Q: How does a small helical binder cover a surface where hydrophobic side chains sit among acids and bases? The site is on the substrate-binding protein of a Streptococcus ferrichrome ABC transporter.

The target sequence is: MTSGHNAESNNTSQTFKEKTIVHDFGTTKLKKVPKRIVILDNLYGEILNPLDITPVGATTGQADSQEFSTLFKKQYKDAKVVSVGWQGSPDLDKIAELKPDLILMTGEQEDLYEELSEIAPTVGYQINTDENWDYHETSLKVAEIFDKRDEMKKDLDRVDAREAVFAENVKASLAIKNSCICA

The starting 66-residue minibinder is: MSDLSIFVIRLIKVFKSKGFSEEEIEAIEKQVEKYLDENEFKDFDEFRTDIMSYMVELLIELKERK

Co-folded model of the target and the binder:
Amino acid sequence: MTSGHNAESNNTSQTFKEKTIVHDFGTTKLKKVPKRIVILDNLYGEILNPLDITPVGATTGQADSQEFSTLFKKQYKDAKVVSVGWQGSPDLDKIAELKPDLILMTGEQEDLYEELSEIAPTVGYQINTDENWDYHETSLKVAEIFDKRDEMKKDLDRVDAREAVFAENVKASLAIKNSCICA
Amino acid sequence: MSDLSIFVIRLIKVFKSKGFSEEEIEAIEKQVEKYLDENEFKDFDEFRTDIMSYMVELLIELKERK
Repeated sequence: MTSGHNAESNNTSQTFKEKTIVHDFGTTKLKKVPKRIVILDNLYGEILNPLDITPVGATTGQADSQEFSTLFKKQYKDAKVVSVGWQGSPDLDKIAELKPDLILMTGEQEDLYEELSEIAPTVGYQINTDENWDYHETSLKVAEIFDKRDEMKKDLDRVDAREAVFAENVKASLAIKNSCICA
Repeated sequence: MSDLSIFVIRLIKVFKSKGFSEEEIEAIEKQVEKYLDENEFKDFDEFRTDIMSYMVELLIELKERK
């Protein structure tokens, strides 16, 4: 019995990594870092890519298209990612066949949350691209699932820097054009 | 064809902060979708660089309309 030499209970590794994820659709426990991910929105593909994580299954974005988003088409073809249907109506049988250990959803699949949870641990976030959606917070929460929060922060810093350059280029372009109007 | 990327959505918000109309934003979004459909990128760094340049050119073209 010592006077609190509890320096660190488990600093080298969270070996079983039981995580309790409180998300927008419920609370989900994960017993390990997921390795077989199904995503039900392409925005998760953009979050996962800088983390070097490729899903085993993904939805398509439009009801009348059988193709993945052009941004991911080559990556997903090369990795043999399986289409699990349109994000507005995912194919639960195809999802189950993939034997995922994590499903990532959005509000578009809210009515399916319980059914998806019977297939695999399911986590989701509301994505409101028309508002001041905190994509940094969402990106970091997703990255935390994979113990890659630091990698995500580095990528978000790079994206923020690129956006700042873009904003300066826009500002410079508008200043030239608006000045010409006064002439 | 499907969802716009997070990066593109952030760039569009820069346009919205400069007072573009909903109609102009919708036109920009459609042009960006077409650009993405017609081009391939070797990685995300190339995507981010190329789309930034393309969207600045779209801005200039839209402001040159009478």

A: Covering nonpolar surface generally helps, while shielding a charge from water is costly unless it finds a partner, so each substitution has to suit its surroundings. All the structures and binding effects discussed here are computed predictions, not laboratory measurements.

Q: The first round is Ser5Gln+Val56Pro. What happens?

A: The pair is computed to be strongly unfavorable, so the start remains the working design. Binder Ser5, in a loop, only grazes the target, while Val56 in helix 3 rests on target Phe166. The variant cannot be placed reliably, leaving no new contacts to read. Proline may disrupt the helix, though its effect is not isolated.

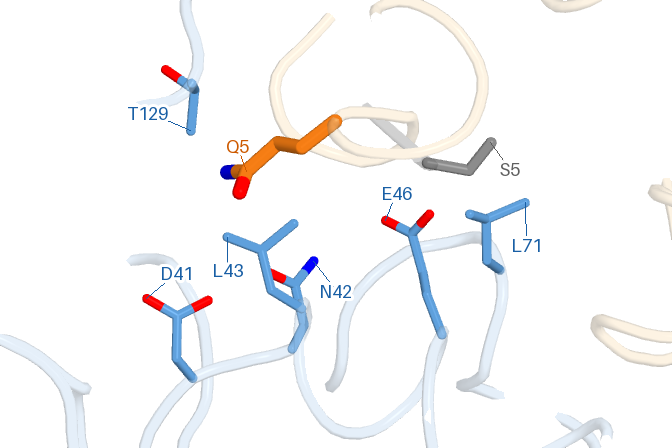
Ser5Gln is shown with the old side chain gray, the new one orange, and target residues including Leu43, Glu46 and Leu71 blue. These views use one predicted model apiece and draw its polar contacts as dashes; the text goes by what most predictions agree on, which may be fewer bonds.

Q: What about Phe44Arg+Val56Thr?

A: This is computed to be neutral and is not kept. In helix 3, binder Phe44 lies against target Glu46, Asn49, Leu71 and Phe72. Arginine instead touches target Pro50, hydrogen-bonds to Asn49 and pairs with Asp155, but approaches the like charge of Arg158. Binder Thr56 only skims the surface, and Arg10 loses target Tyr135. Gains and losses may cancel.

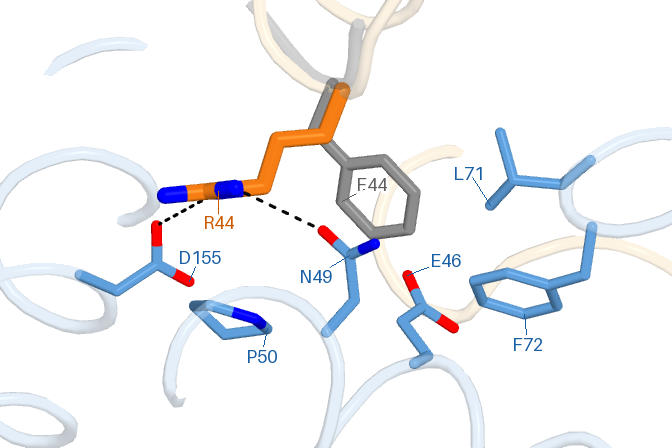
Phe44Arg is shown with target Asn49, Pro50, Leu71 and Asp155.

Q: And Phe7Asn, in helix 1?

A: It is computed to be unfavorable, so Phe7 stays. The ring packs against target Val159 and Arg162. Asparagine keeps the backbone hydrogen bond to target Glu46 and adds another, but gives up that packing, and binder Asp45 and Arg48 also lose target Arg162. One extra hydrogen bond apparently cannot replace the ring.

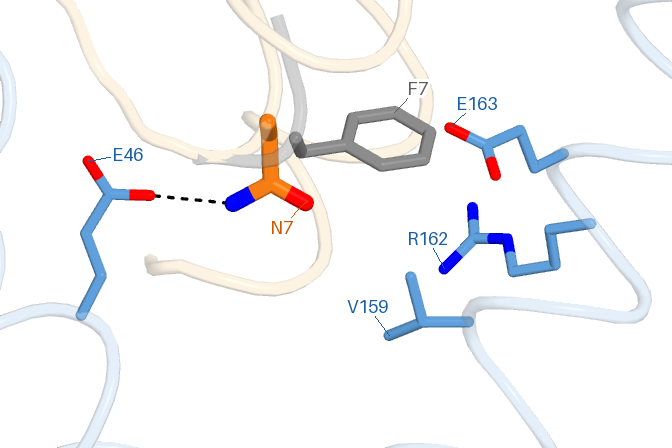
Phe7Asn appears beside target Glu46, Val159 and Arg162.

Q: How does Ser2Asn+Arg10Lys fare?

A: Its effect is computed to be negligible, and the working design stands. Binder loop position 2 makes little contact either way. Arg10, in helix 1, hydrogen-bonds to target Tyr135 and forms salt bridges with Asp160 and Glu163. Lysine retains only the Glu163 bridge and packing on target Val159 and Glu163, which suggests that one well-placed charge pair may suffice.

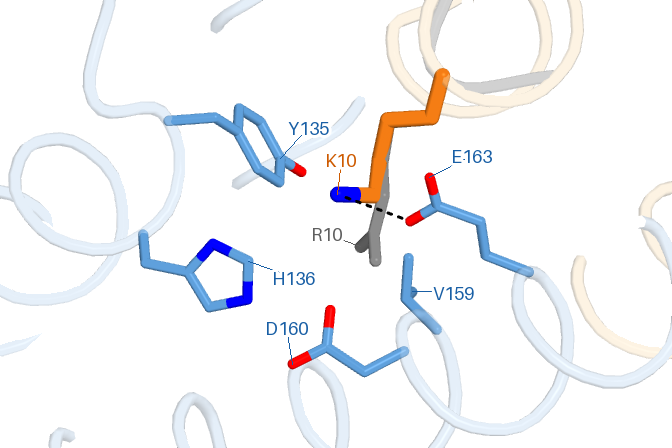
Arg10Lys is drawn with target Tyr135, Val159, Asp160 and Glu163.

Q: What does Lys18Arg+Met52Phe do?

A: The combination is computed to be unfavorable and is dropped. In helix 1, arginine adds target Val170 to lysine's contact with Leu174. In helix 3, phenylalanine meets target Arg162, Val165 and Phe166, just as methionine does. However, binder Phe7 loses its backbone hydrogen bond, and Asp45 and Arg48 lose target Arg162. The rigid ring might displace its neighbors, but either substitution could be responsible.

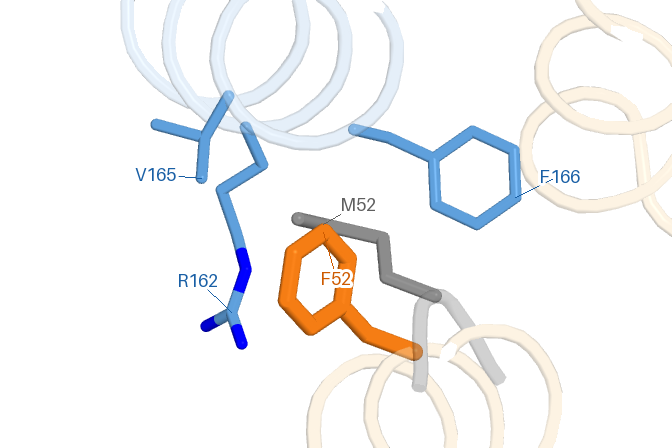
Met52Phe is shown with target Arg162, Val165 and Phe166.

Q: And Ser5Tyr+Val56His?

A: This round is computed to be neutral, so neither carries forward. Unlike serine, tyrosine packs broadly, against target Glu46, Ser69, Leu71 and Phe72, and hydrogen-bonds to the backbone of Thr70 and Leu71. Histidine trades packing on target Phe166 for a hydrogen bond to Ser173. Binder Met52 and Lys63 lose some packing, perhaps offsetting the additions.

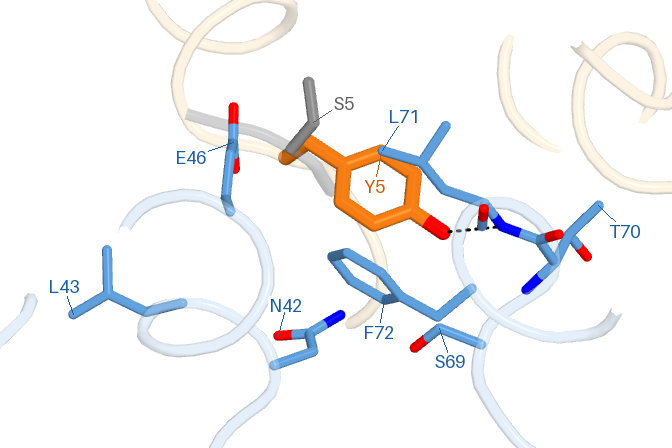
Ser5Tyr appears with target Glu46, Ser69, Thr70, Leu71 and Phe72.

Q: What about Val56Phe?

A: That substitution is computed to be favorable and enters the working design. Where valine touches target Phe166, phenylalanine reaches Asn169, Val170 and Ser173, farther along the same helix. Covering more of that helix with a large nonpolar face probably outweighs the contact lost between binder Met52 and target Val165.

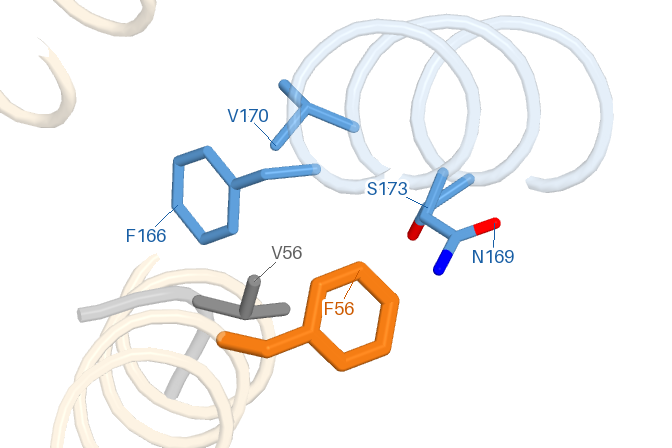
Val56Phe is drawn with target Phe166, Asn169, Val170 and Ser173.

Q: How does Phe47Leu, in helix 3, compare with that design?

A: It is computed to be unfavorable, and Phe47 is retained. Both side chains rest on target Leu71. Elsewhere, binder Phe15 loses target Val170, while binder Asp3 and Asp37 gain contacts. These changes do not clearly explain the result.

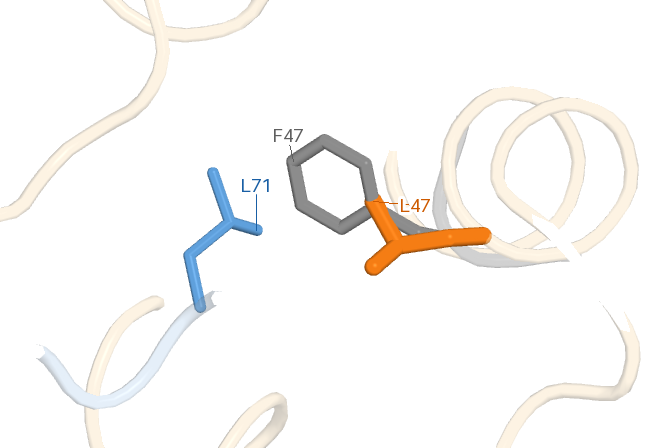
Phe47Leu is shown beside target Leu71.

Q: And Leu11Gln, in helix 1?

A: Glutamine is computed to be unfavorable here, so leucine stays. Leucine lies against target Glu163 and Phe166, whereas glutamine hydrogen-bonds to Glu163 and leaves the ring. Binder Phe7, Arg10 and Val14 each lose packing too, despite gains along helix 3. A polar amide seems poorly suited to the edge of this hydrophobic patch.

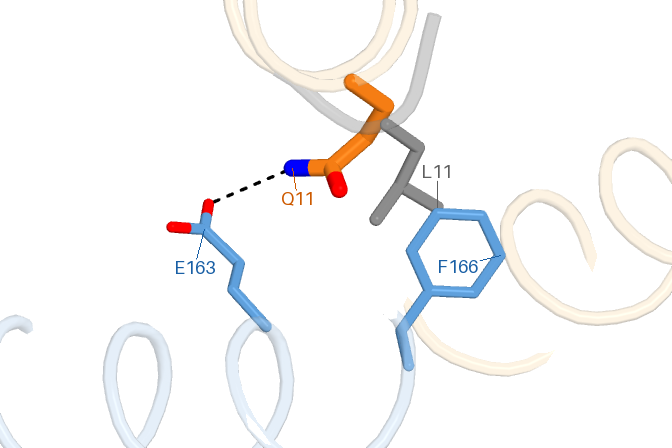
Leu11Gln appears with target Glu163 and Phe166.

Q: What comes of Phe7His+Asp45Trp?

A: Together they are computed to be strongly unfavorable and are discarded. Histidine keeps target Val159 and adds Tyr135, but loses Arg162 and the backbone bond to Glu46. In helix 3, binder Asp45 now pairs with target Arg158, and tryptophan replaces that salt bridge with packing on Arg158, Val159 and Arg162. Neighboring contacts also shift. Removing an acid beside two arginines could be costly, as could a more polar ring at position 7, but the effects cannot be separated.

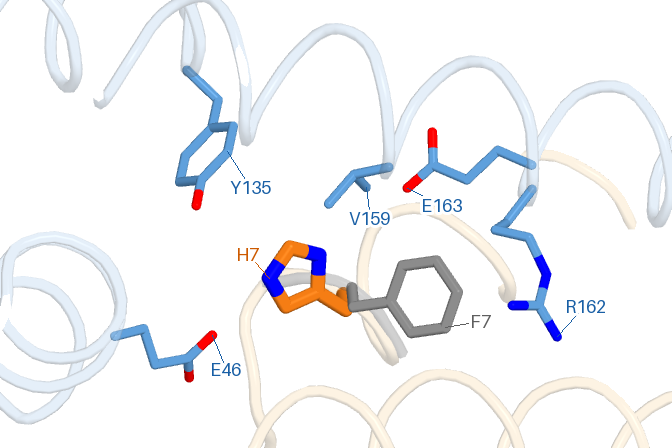
Phe7His is drawn with target Glu46, Tyr135, Val159 and Arg162.

Q: How about Lys18Asn?

A: This one is computed to be favorable and joins Phe56 in the working design. Lysine touches target Leu174, and asparagine touches both Val170 and Leu174. Arginine makes those same contacts in the earlier paired round, so the extra contact may not be the whole explanation. A short, uncharged side chain may sit more easily beside these nonpolar residues.

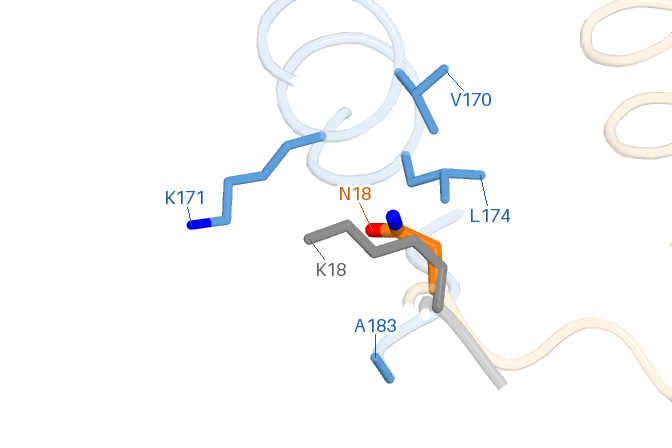
Lys18Asn is shown with target Val170, Lys171 and Leu174.

Q: What does Phe44Leu+Met52Glu do?

A: The pair is computed to be favorable, and both carry forward. Leucine keeps target Asn49 and Leu71, gives up Glu46 and Phe72, and adds Pro50. Glutamate preserves methionine's packing on target Phe166 while turning the Arg162 contact into a salt bridge, plausibly suiting a spot where a charge adjoins a ring. Binder Leu36 gains a backbone hydrogen bond to target Thr70, and binder Leu11 loses target Glu163. Neither substitution can be credited alone.

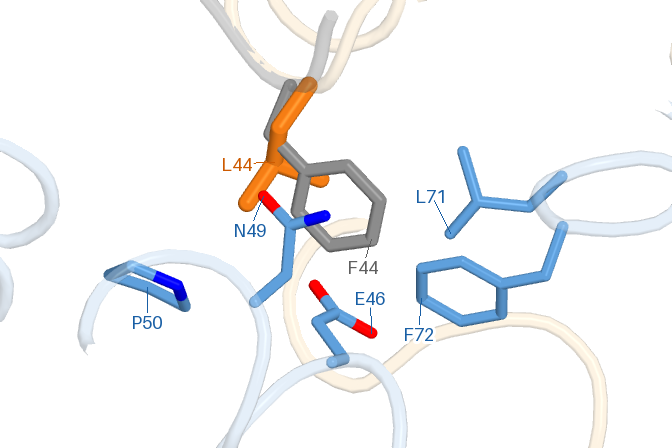
Phe44Leu appears with target Glu46, Asn49, Pro50, Leu71 and Phe72.

Q: And Asp43Asn?

A: It is computed to be neutral and is not adopted. Neither residue at this loop position contacts the target consistently. The bond from binder Leu36 to target Thr70 disappears, suggesting that it contributes little.

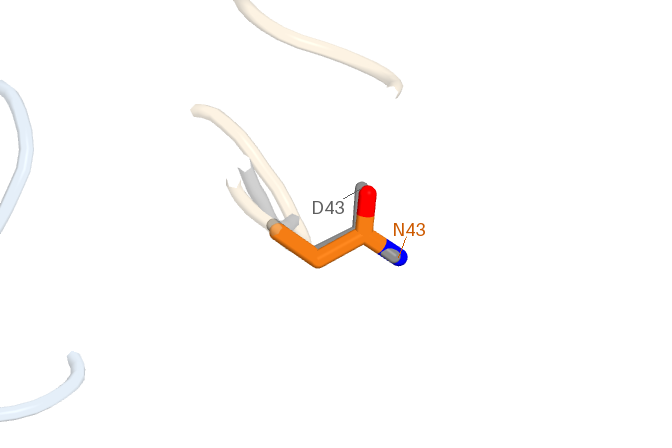
Asp43Asn is shown with no target residue near enough to draw.

Q: What happens with Asp3Glu?

A: The difference is computed to be negligible, so Asp3 remains. This loop aspartate only brushes target Asn42. Glutamate gains a backbone hydrogen bond there and packs against target Leu43, but also nears Asp41, where repulsion may cancel the benefit.

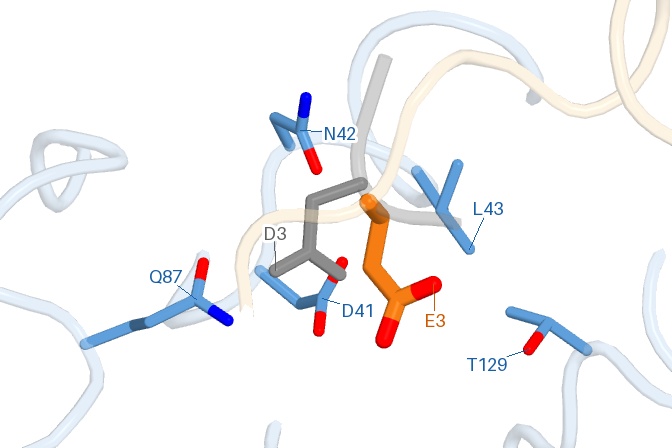
Asp3Glu is drawn with target Asp41, Asn42 and Leu43.

Q: And Ala27Glu, in helix 2?

A: That is computed to be neutral, leaving the working design unchanged. Neither side chain holds a contact with the target, so the added charge probably stays in water.

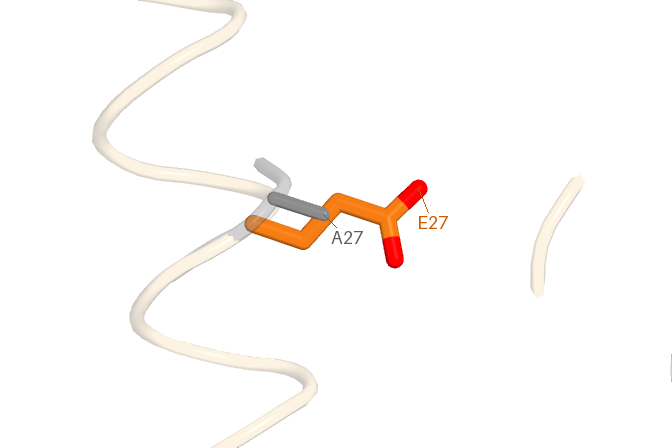
Ala27Glu appears without target residues, none being close enough to draw.

Q: Which design is best overall?

A: The one carrying Lys18Asn+Phe44Leu+Met52Glu+Val56Phe is computed to be far more favorable than the start, with a confidently predicted interface.

Its sequence is: MSDLSIFVIRLIKVFKSNGFSEEEIEAIEKQVEKYLDENEFKDLDEFRTDIESYMFELLIELKERK

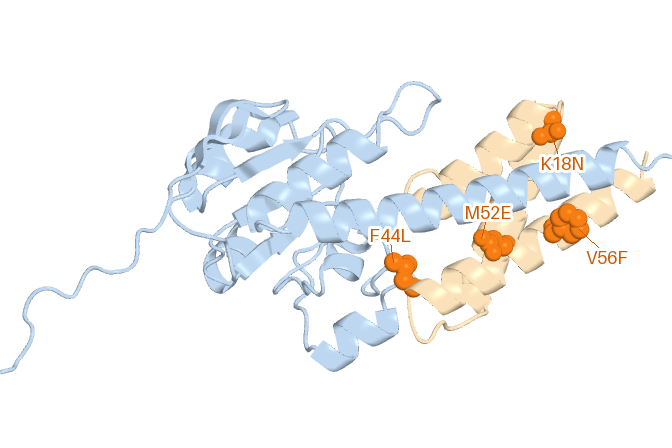
The whole final complex shows the target in pale blue and the binder in pale orange, with side chains that differ from the start as orange spheres.

Q: So what does this target want from a binder?

A: The predictions favor largely nonpolar cover over target Phe166, Val170 and Leu174, supplied by binder Leu11, Val14, Phe15, Met55 and Leu59, with phenylalanine at 56 and a short, neutral asparagine at 18. Binder Ile6 packs around target Leu43 and Trp133. Phenylalanine is preferred at binder position 7, against target Val159 and Arg162, and at binder position 47, against target Leu71.

Around that packing, they favor complementary charges. Binder Arg10 meets target Asp160 and Glu163, though lysine appears tolerable. Binder Asp45 meets target Arg158, and binder Arg48 meets target Asp155. Binder Glu52, favored together with Leu44, meets target Arg162.

They argue against trading packing for a polar amide at binder positions 7 and 11, or shrinking 47 to leucine. Less certainly, because the substitutions come in pairs, they discourage proline in helix 3 and bulky aromatics at 45 and 52. Extra contacts from the binder's N-terminal loop and charge changes away from the interface bring no predicted gain in these rounds.